Side chains at the interface between a nanobody and a Legionella Dot/Icm substrate

The target was a Dot/Icm secretion system substrate from Legionella moravica, or possibly one domain of it: MPNKQISMEDYIKEIEKENEALPQMTDSETEFFKMKFSNHTLSYQYRLVNKRAFEINESMHTYLKNQLLSKICNSTAPEPTLARGFNLSFEYFDKNMKHITTILVKPSDCKLTE

The binder was a nanobody, numbered here sequentially along the chain, and it started as: QVQLQESGGGLVQAGGSLRLSCAASGRNSRPLNMGWFRQAPGKEREFVTAIKSIGGGTNYADSVKGRFTISRDNAKNTAYLQMNSLKPEDTAVYYCAGGYSPFLSDEDDYQYWGQGTQVTVSS

Computed backbone of the complex, before any changes:
Amino acid sequence: MPNKQISMEDYIKEIEKENEALPQMTDSETEFFKMKFSNHTLSYQYRLVNKRAFEINESMHTYLKNQLLSKICNSTAPEPTLARGFNLSFEYFDKNMKHITTILVKPSDCKLTE
Amino acid sequence: QVQLQESGGGLVQAGGSLRLSCAASGRNSRPLNMGWFRQAPGKEREFVTAIKSIGGGTNYADSVKGRFTISRDNAKNTAYLQMNSLKPEDTAVYYCAGGYSPFLSDEDDYQYWGQGTQVTVSS
Repeated sequence: MPNKQISMEDYIKEIEKENEALPQMTDSETEFFKMKFSNHTLSYQYRLVNKRAFEINESMHTYLKNQLLSKICNSTAPEPTLARGFNLSFEYFDKNMKHITTILVKPSDCKLTE
Repeated sequence: QVQLQESGGGLVQAGGSLRLSCAASGRNSRPLNMGWFRQAPGKEREFVTAIKSIGGGTNYADSVKGRFTISRDNAKNTAYLQMNSLKPEDTAVYYCAGGYSPFLSDEDDYQYWGQGTQVTVSS
């Protein structure tokens, strides 16, 4: 069967390997510049290359999290990091590397802990 | 800066099999995700399948589940699509895609595209 789970050692090595290819633009405004695994969380770190820091209110944060959940949880196979019981974190920074927001996705957000 | 090259397309009888390959090249350019889209004549390009480098997670369009299998060799920076039990409706140009989004299924998740390879399934 093709669905195998790699070792934690290999999982960490793949993250380190992906960082060697960064930074990469994911769209005209967004630079994906770092992946980091610590404290049971895989973090994706983005810089908004044309923006200065601004506040994101609760309703905007919720909207963004729901957009991410719709893409993450509607896969025909479980997202591999969430399936291992780890969290995903999506961290956004402005053009000067000032933090804007962090959106945390837990396995329970996709009902993967059932 | 990432170049994608498809191979393995061709003509096959219904019920047959083909294996497509997509090699990604470019120094320090390993896509986080690699996938396949297809475009049949007169239709919009549609998602077929994709695979993550980290953890090996996959996604499949409903129309290909159980017949197609995606795999990836991260050391060779190459994705493979095994297509079994092919049907005439699988006839399309198949495009390899590579991306740095953490998501798999939308065209906007992919920043790099191959030129496409024709797959034709005859009755």

The site combined charged and hydrophobic surfaces. The nanobody's CDR1 and CDR2 loops met a target helix bearing Glu14 and Glu18, with Arg30 forming salt bridges and Ile54 lying against the target's Tyr11, Ile15 and Met35. In CDR3, Tyr100 lay by the target's Ala21, Gln24 and Phe32, while Pro102 and Phe103 faced a patch including its Tyr44, Leu68, Ile72 and Phe90.

Nothing was measured in a lab: the structures were predicted, and each effect was judged from the computed quality of the interface. Every mutant was built on and compared with the best design so far, called the parent.

The first mutant combined P102K and D106S in CDR3, and ranked far worse. Pro102 had rested against the target's Tyr44 and Phe90, and Asp106 had formed a salt bridge with its Lys71. The mutant could not be placed reliably on the target. Putting a charge among aromatic rings and removing a charge pair were both plausible costs, but they could not be separated.

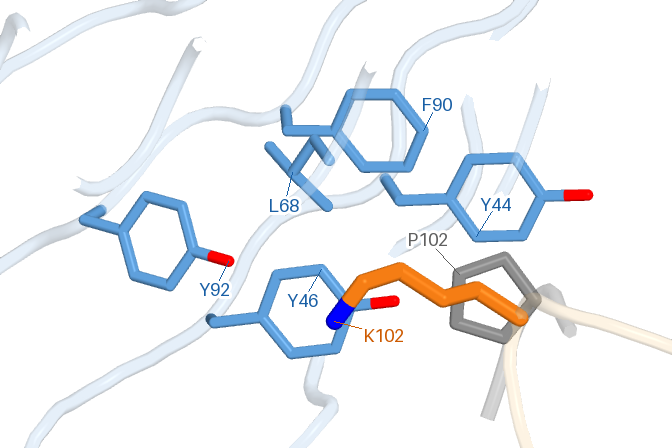
P102K is shown with the old side chain in gray, the new in orange, and target residues including Tyr44 and Phe90 in blue. Here and below, any dashes link polar atoms that lie close in one sampled model; the text follows the consensus of the predictions, so the two can differ.

P31L, in CDR1, was predicted to be harmless but no improvement, so the parent stayed. Proline and leucine alike only grazed the target's Glu18. Nearby, the target's Glu14 traded its bonds to the binder's Arg30 and Asn74 for a hydrogen bond to the Gly55 backbone, apparently at little net cost.

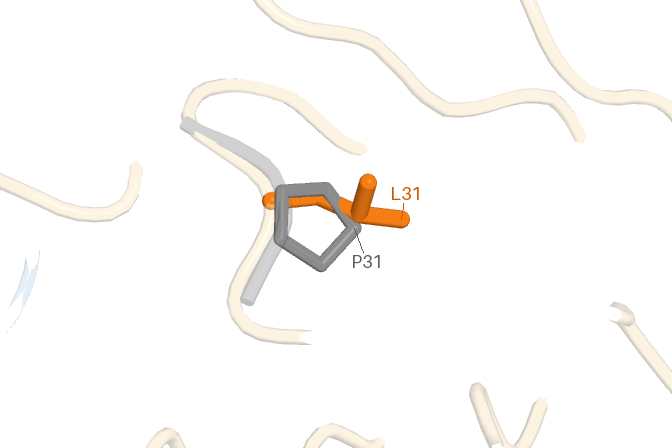
P31L is shown with no target residue near enough to draw.

N28S in CDR1, together with Q111N in CDR3, gave a predicted loss. Position 28 remained peripheral, brushing the target's Ala21 and Gln24 instead of Glu20 and Ala21. The shorter Asn111 kept the hydrogen bond to the backbone of the target's Thr26 but no longer rested against that residue. Neither small change clearly explained the result.

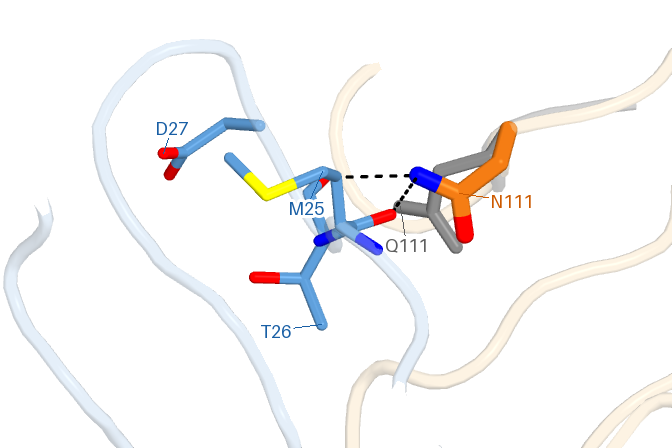
Q111N is shown beside the target's Met25, Thr26 and Asp27.

Y112P, at the end of CDR3, was predicted to impair binding. Tyr112 had made a hydrogen bond to the target's Gln24, whereas proline found no lasting contact. The binder's Arg30 and Asn74 again gave up the target's Glu14 to Gly55, and Arg30 sat near the like charge of the target's Lys17. Proline restricts the backbone, so it may have disturbed the loop as well as removing a bond.

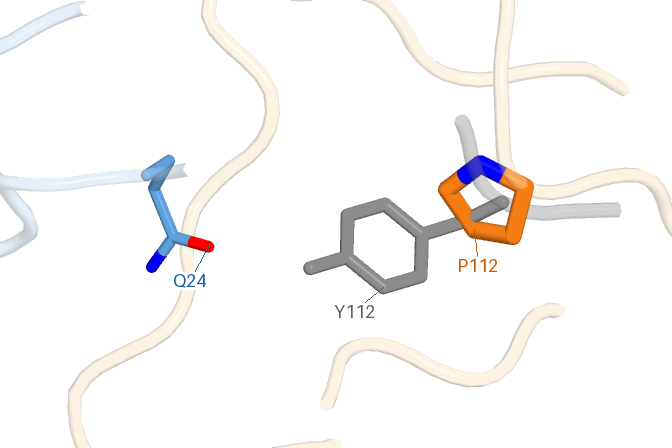
Y112P is shown beside the target's Gln24.

The next mutant paired P31L with Y100W in CDR3. It ranked better and became the parent. Trp100 kept tyrosine's contacts with the target's Ala21 and Gln24 and touched Leu22 in place of Phe32, while Leu31 still only skimmed the target's Glu18. The binder's Leu32 backbone gained a hydrogen bond to Glu18, although some contacts with the target's Glu14 and Phe90 were lost. Since P31L alone had been neutral, the gain probably came from tryptophan, whose broader ring can cover more nonpolar surface.

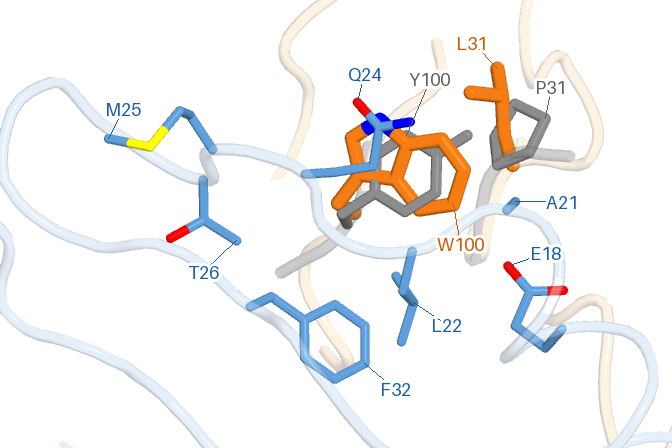
Y100W and P31L are shown with target residues including Glu18, Ala21, Leu22, Gln24 and Phe32.

With I54R in CDR2, the ranking hardly moved, and the mutation was not kept. Arginine retained isoleucine's contacts along the target helix, lost Met35, and added a salt bridge to Glu18 and a hydrogen bond to Tyr44. The binder's Thr58 also gained a backbone hydrogen bond with the target's Ala77. However, the binder's Arg30 and Leu32 lost their bonds to Glu18, and Trp100 left the target's Leu22, so the new interactions seemed merely to replace old ones.

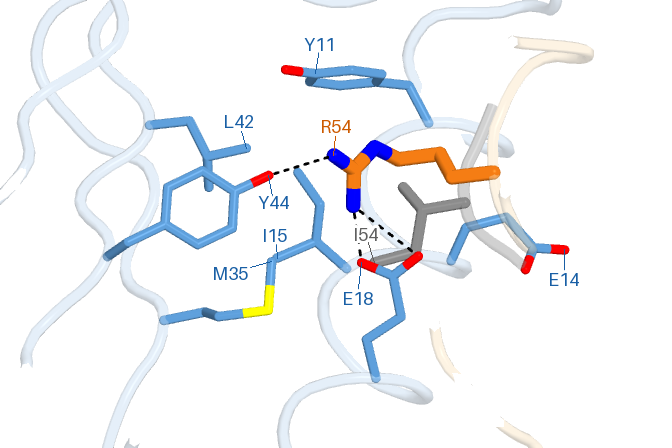
I54R is shown among target residues including Tyr11, Ile15, Glu18 and Tyr44.

I54L, at the same position, was predicted to improve binding and was carried forward. Isoleucine had touched the target's Tyr11, Glu14, Ile15, Glu18 and Met35, but leucine kept only Tyr11 and Ile15. The binder's Leu32 hydrogen bond and Trp100's contact with the target's Leu22 also disappeared. These contacts did not explain the gain, though leucine, which branches farther from the backbone, may have fitted the hydrophobic surface more comfortably.

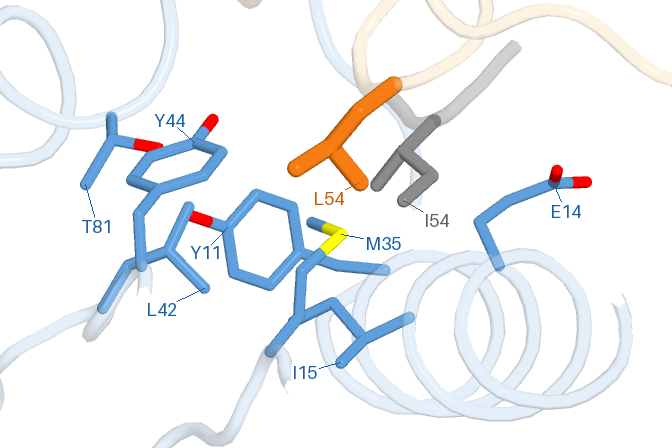
I54L is shown among target residues including Tyr11, Ile15, Met35 and Leu42.

Combining R30Y in CDR1 with F103W in CDR3 produced a large predicted loss. In this parent, Arg30 formed salt bridges with the target's Glu14 and Glu18, and Phe103 nestled among its Leu68, Lys71, Ile72 and Phe90. No dependable arrangement emerged for the mutant complex. Tyrosine lacks arginine's charge, and tryptophan may have been too bulky, so either could have been responsible.

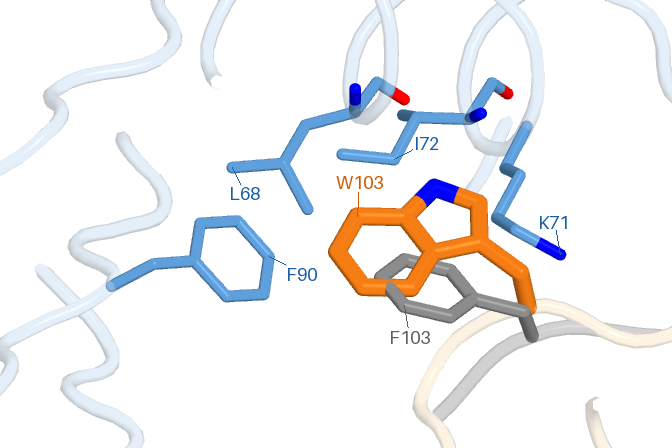
F103W is laid onto the earlier design's pose, beside the target's Leu68, Lys71, Ile72 and Phe90.

F103L with Y112S, both in CDR3, ranked far worse. Phe103 had been well seated on the target's hydrophobic patch, while Tyr112 by now made only glancing contact with its Gln24. The mutant's placement was too uncertain to read new contacts from. Losing the phenyl ring was a plausible cause, but it was not tested alone.

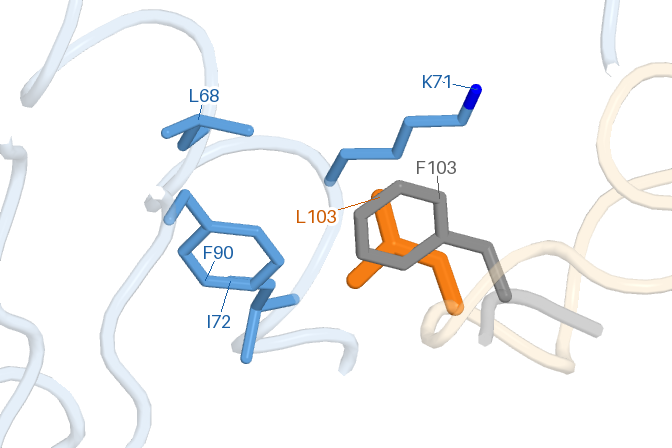
F103L is shown with the target's Leu68, Lys71, Ile72 and Phe90.

Q111N on its own was predicted to be harmless, and the parent was retained. As before, asparagine preserved the hydrogen bond to the backbone of the target's Thr26 and gave up glutamine's packing there, which therefore seemed dispensable. That cast suspicion on N28S in the earlier pair, although the parent had since changed.

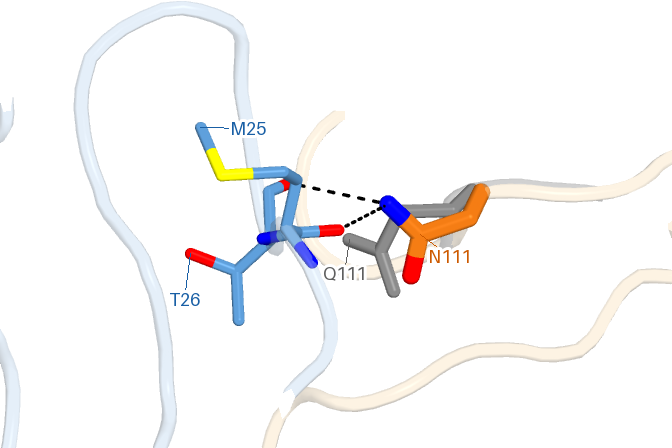
Q111N is shown beside the target's Met25 and Thr26.

S53F, in CDR2, was predicted to be harmful. Serine's hydroxyl had formed a hydrogen bond with the target's Glu18, whereas phenylalanine simply leaned against its Glu14. A small hydrogen bond donor probably suited this acidic surface better than a large nonpolar ring.

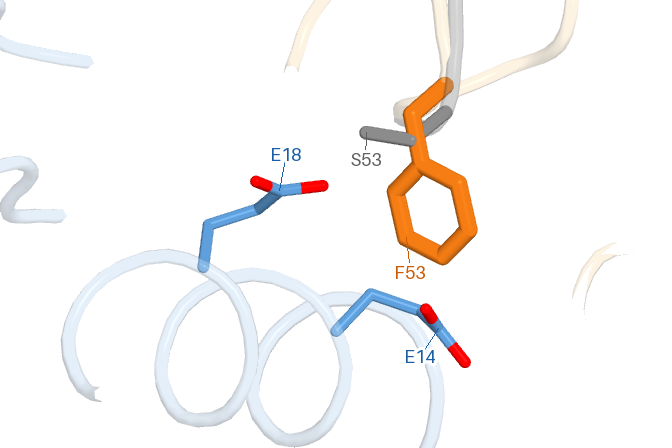
S53F is shown with the target's Glu14 and Glu18.

P102F, in CDR3, brought a predicted gain and gave the new parent. Proline had touched only the target's Tyr44, while phenylalanine also reached Ile72, Glu79, Leu88 and Phe90. Trp100 regained the target's Leu22, although the binder's Asn59 and Tyr60 lost contacts around the target's Ser75 and Thr76. The ring appeared to fill a largely hydrophobic space that proline had left open.

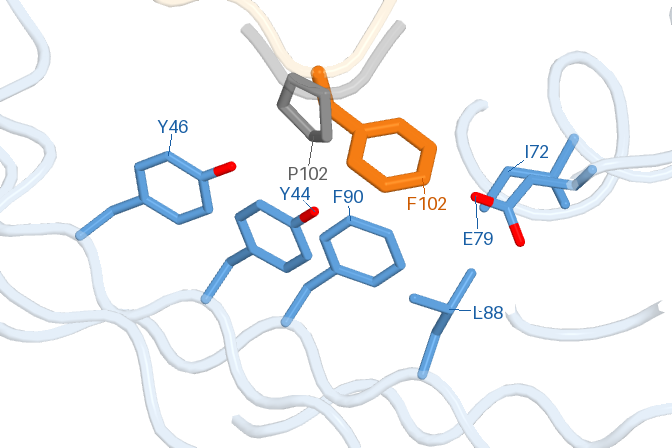
P102F is shown among target residues including Tyr44, Ile72, Leu88 and Phe90.

The CDR2 mutation T58N ranked level with the parent and was set aside. Both side chains made only faint contact with the target's Ala77, as might be expected at a tolerant edge. The binder's Asn59 lost a hydrogen bond to the target's Thr76, and Arg30 approached the target's Lys17, with no evident penalty.

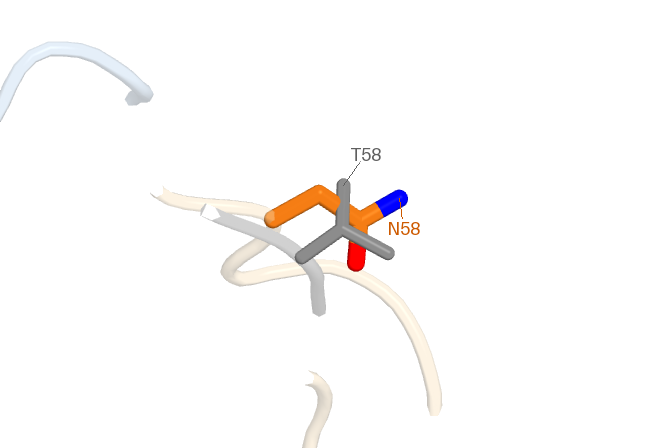
T58N is shown with no target residue close enough to include.

F102P and F103G, made together in CDR3, were predicted to impair binding severely. Back as proline, position 102 touched only the target's Phe90. Gly103 scarcely reached the target's Lys71, where phenylalanine had covered Leu68, Lys71 and Ile72, and Trp100 lost the target's Ala21 and Leu22. The binder's Asp106 and Asp109 gained salt bridges to Lys71, but these apparently could not replace the burial of the aromatic pair.

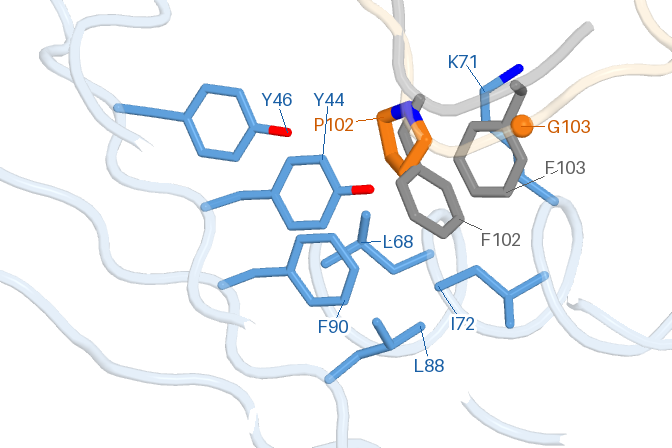
F102P and F103G are shown with target residues including Tyr44, Leu68, Lys71, Ile72 and Phe90.

A mutant carrying L31T in CDR1 and S53W in CDR2 ranked far worse. Both new side chains lay against the target's Lys17 and Glu18, and Trp53 also touched its Glu14 and made a hydrogen bond to that residue's backbone. Yet serine's hydrogen bond to Glu18 was gone, and the binder's Arg30 lost its salt bridges and its contact with Lys17. Together, the newcomers may have displaced a better partner for the acidic helix.

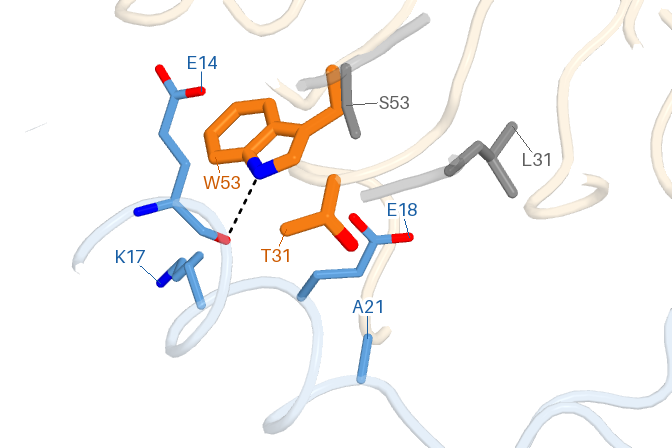
S53W and L31T are shown with the target's Glu14, Lys17, Glu18 and Ala21.

For L32M in CDR1 with W100L in CDR3, the predicted loss was large. Met32 kept leucine's contact with the target's Glu18 and added Phe32 and Met35. Leu100, however, touched only the target's Gln24 and Thr26, giving up Ala21, Leu22 and Phe32. This fitted a need for a broad ring at position 100, though methionine could have contributed to the loss.

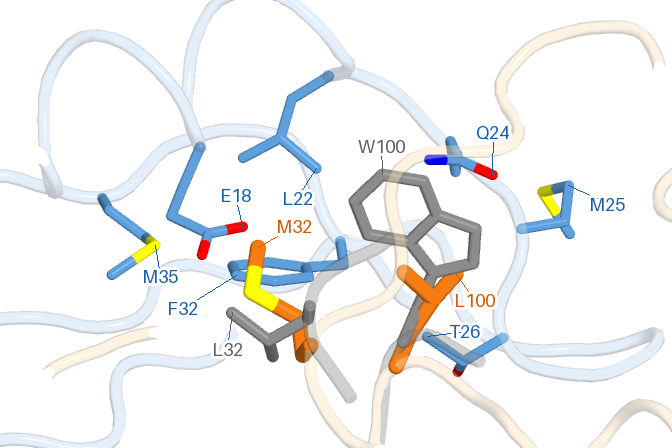
W100L and L32M are shown with target residues including Leu22, Gln24, Phe32 and Met35.

G57R, in CDR2, ranked worse than the parent. Arginine settled against the target's Pro80, which glycine had hardly reached, while the binder's Asn59 lost its hydrogen bond to the target's Thr76. That bond had also vanished harmlessly with T58N, so the contacts left the result unexplained. The loop may have relied on glycine's flexibility or small size.

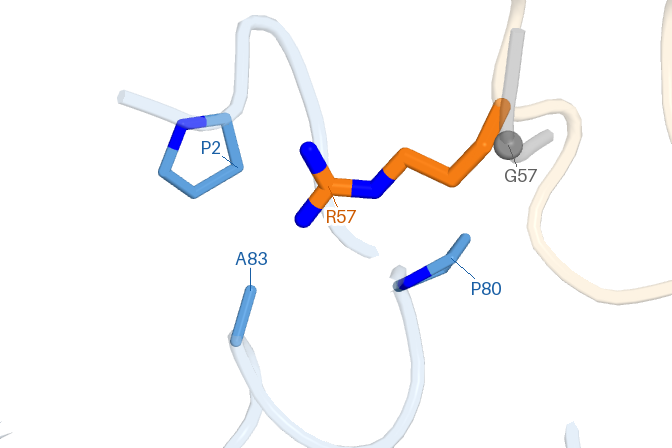
G57R is shown with the target's Pro2, Pro80 and Ala83.

N28T, in CDR1, was predicted to be neutral and was not adopted. Asn28 had rested on the target's Ala21, while threonine made no consistent contact. That contact thus seemed to matter little, leaving the earlier loss with N28S and Q111N unresolved.

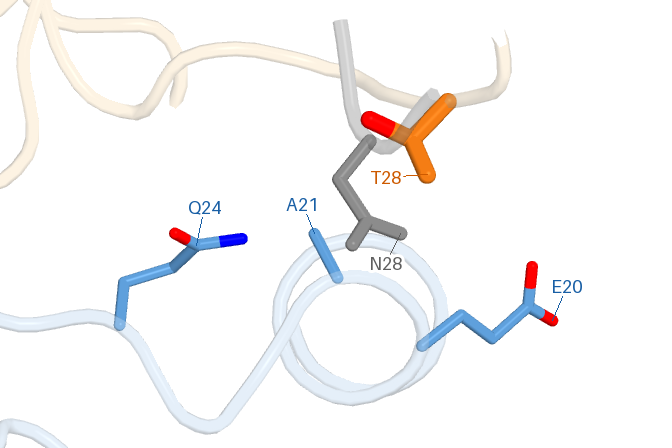
N28T is shown with the target's Glu20, Ala21 and Gln24.

The best design overall carried P31L, I54L, Y100W and P102F. It ranked far better than the start, and its interface was predicted with confidence. Its sequence was: QVQLQESGGGLVQAGGSLRLSCAASGRNSRLLNMGWFRQAPGKEREFVTAIKSLGGGTNYADSVKGRFTISRDNAKNTAYLQMNSLKPEDTAVYYCAGGWSFFLSDEDDYQYWGQGTQVTVSS

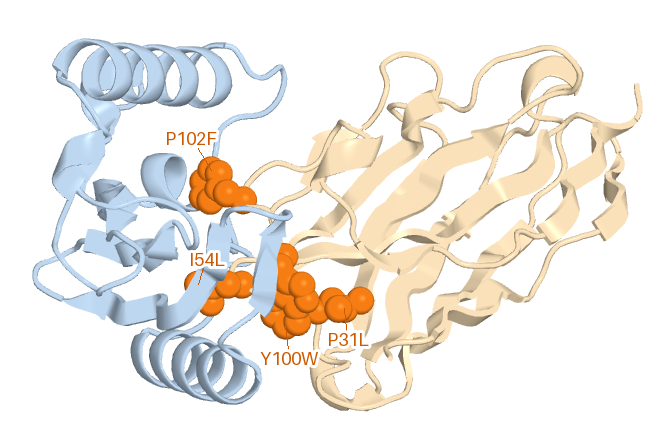
The whole final complex is shown with the target in pale blue, the binder in pale orange, and side chains that differ from the start as orange spheres.

Against this target, the predictions favored an aromatic CDR3. They preferred tryptophan at binder position 100, over the target's Ala21, Leu22, Gln24 and Phe32, and phenylalanine at 102, against its Tyr44, Ile72, Leu88 and Phe90. Phe103 extended that surface onto the target's Leu68 and Lys71. Every mutant that replaced it ranked far worse, although each carried another mutation too. At binder position 54, leucine was the favored side chain, and in the final model it sat among the target's Tyr11, Ile15, Met35 and Leu42.

Opposite the target's Glu14 and Glu18, the predictions favored a small hydrogen bond donor at binder position 53 and, less certainly, a positive charge at 30. Binder positions 28, 31, 58 and 111 tolerated the single substitutions tried. The changes they argued against were bulky rings at 53, arginine at 57, proline at 112, and combinations that stripped rings from CDR3 or put lysine at 102. Added contacts were not enough for a predicted gain, particularly when they came at the expense of existing ones.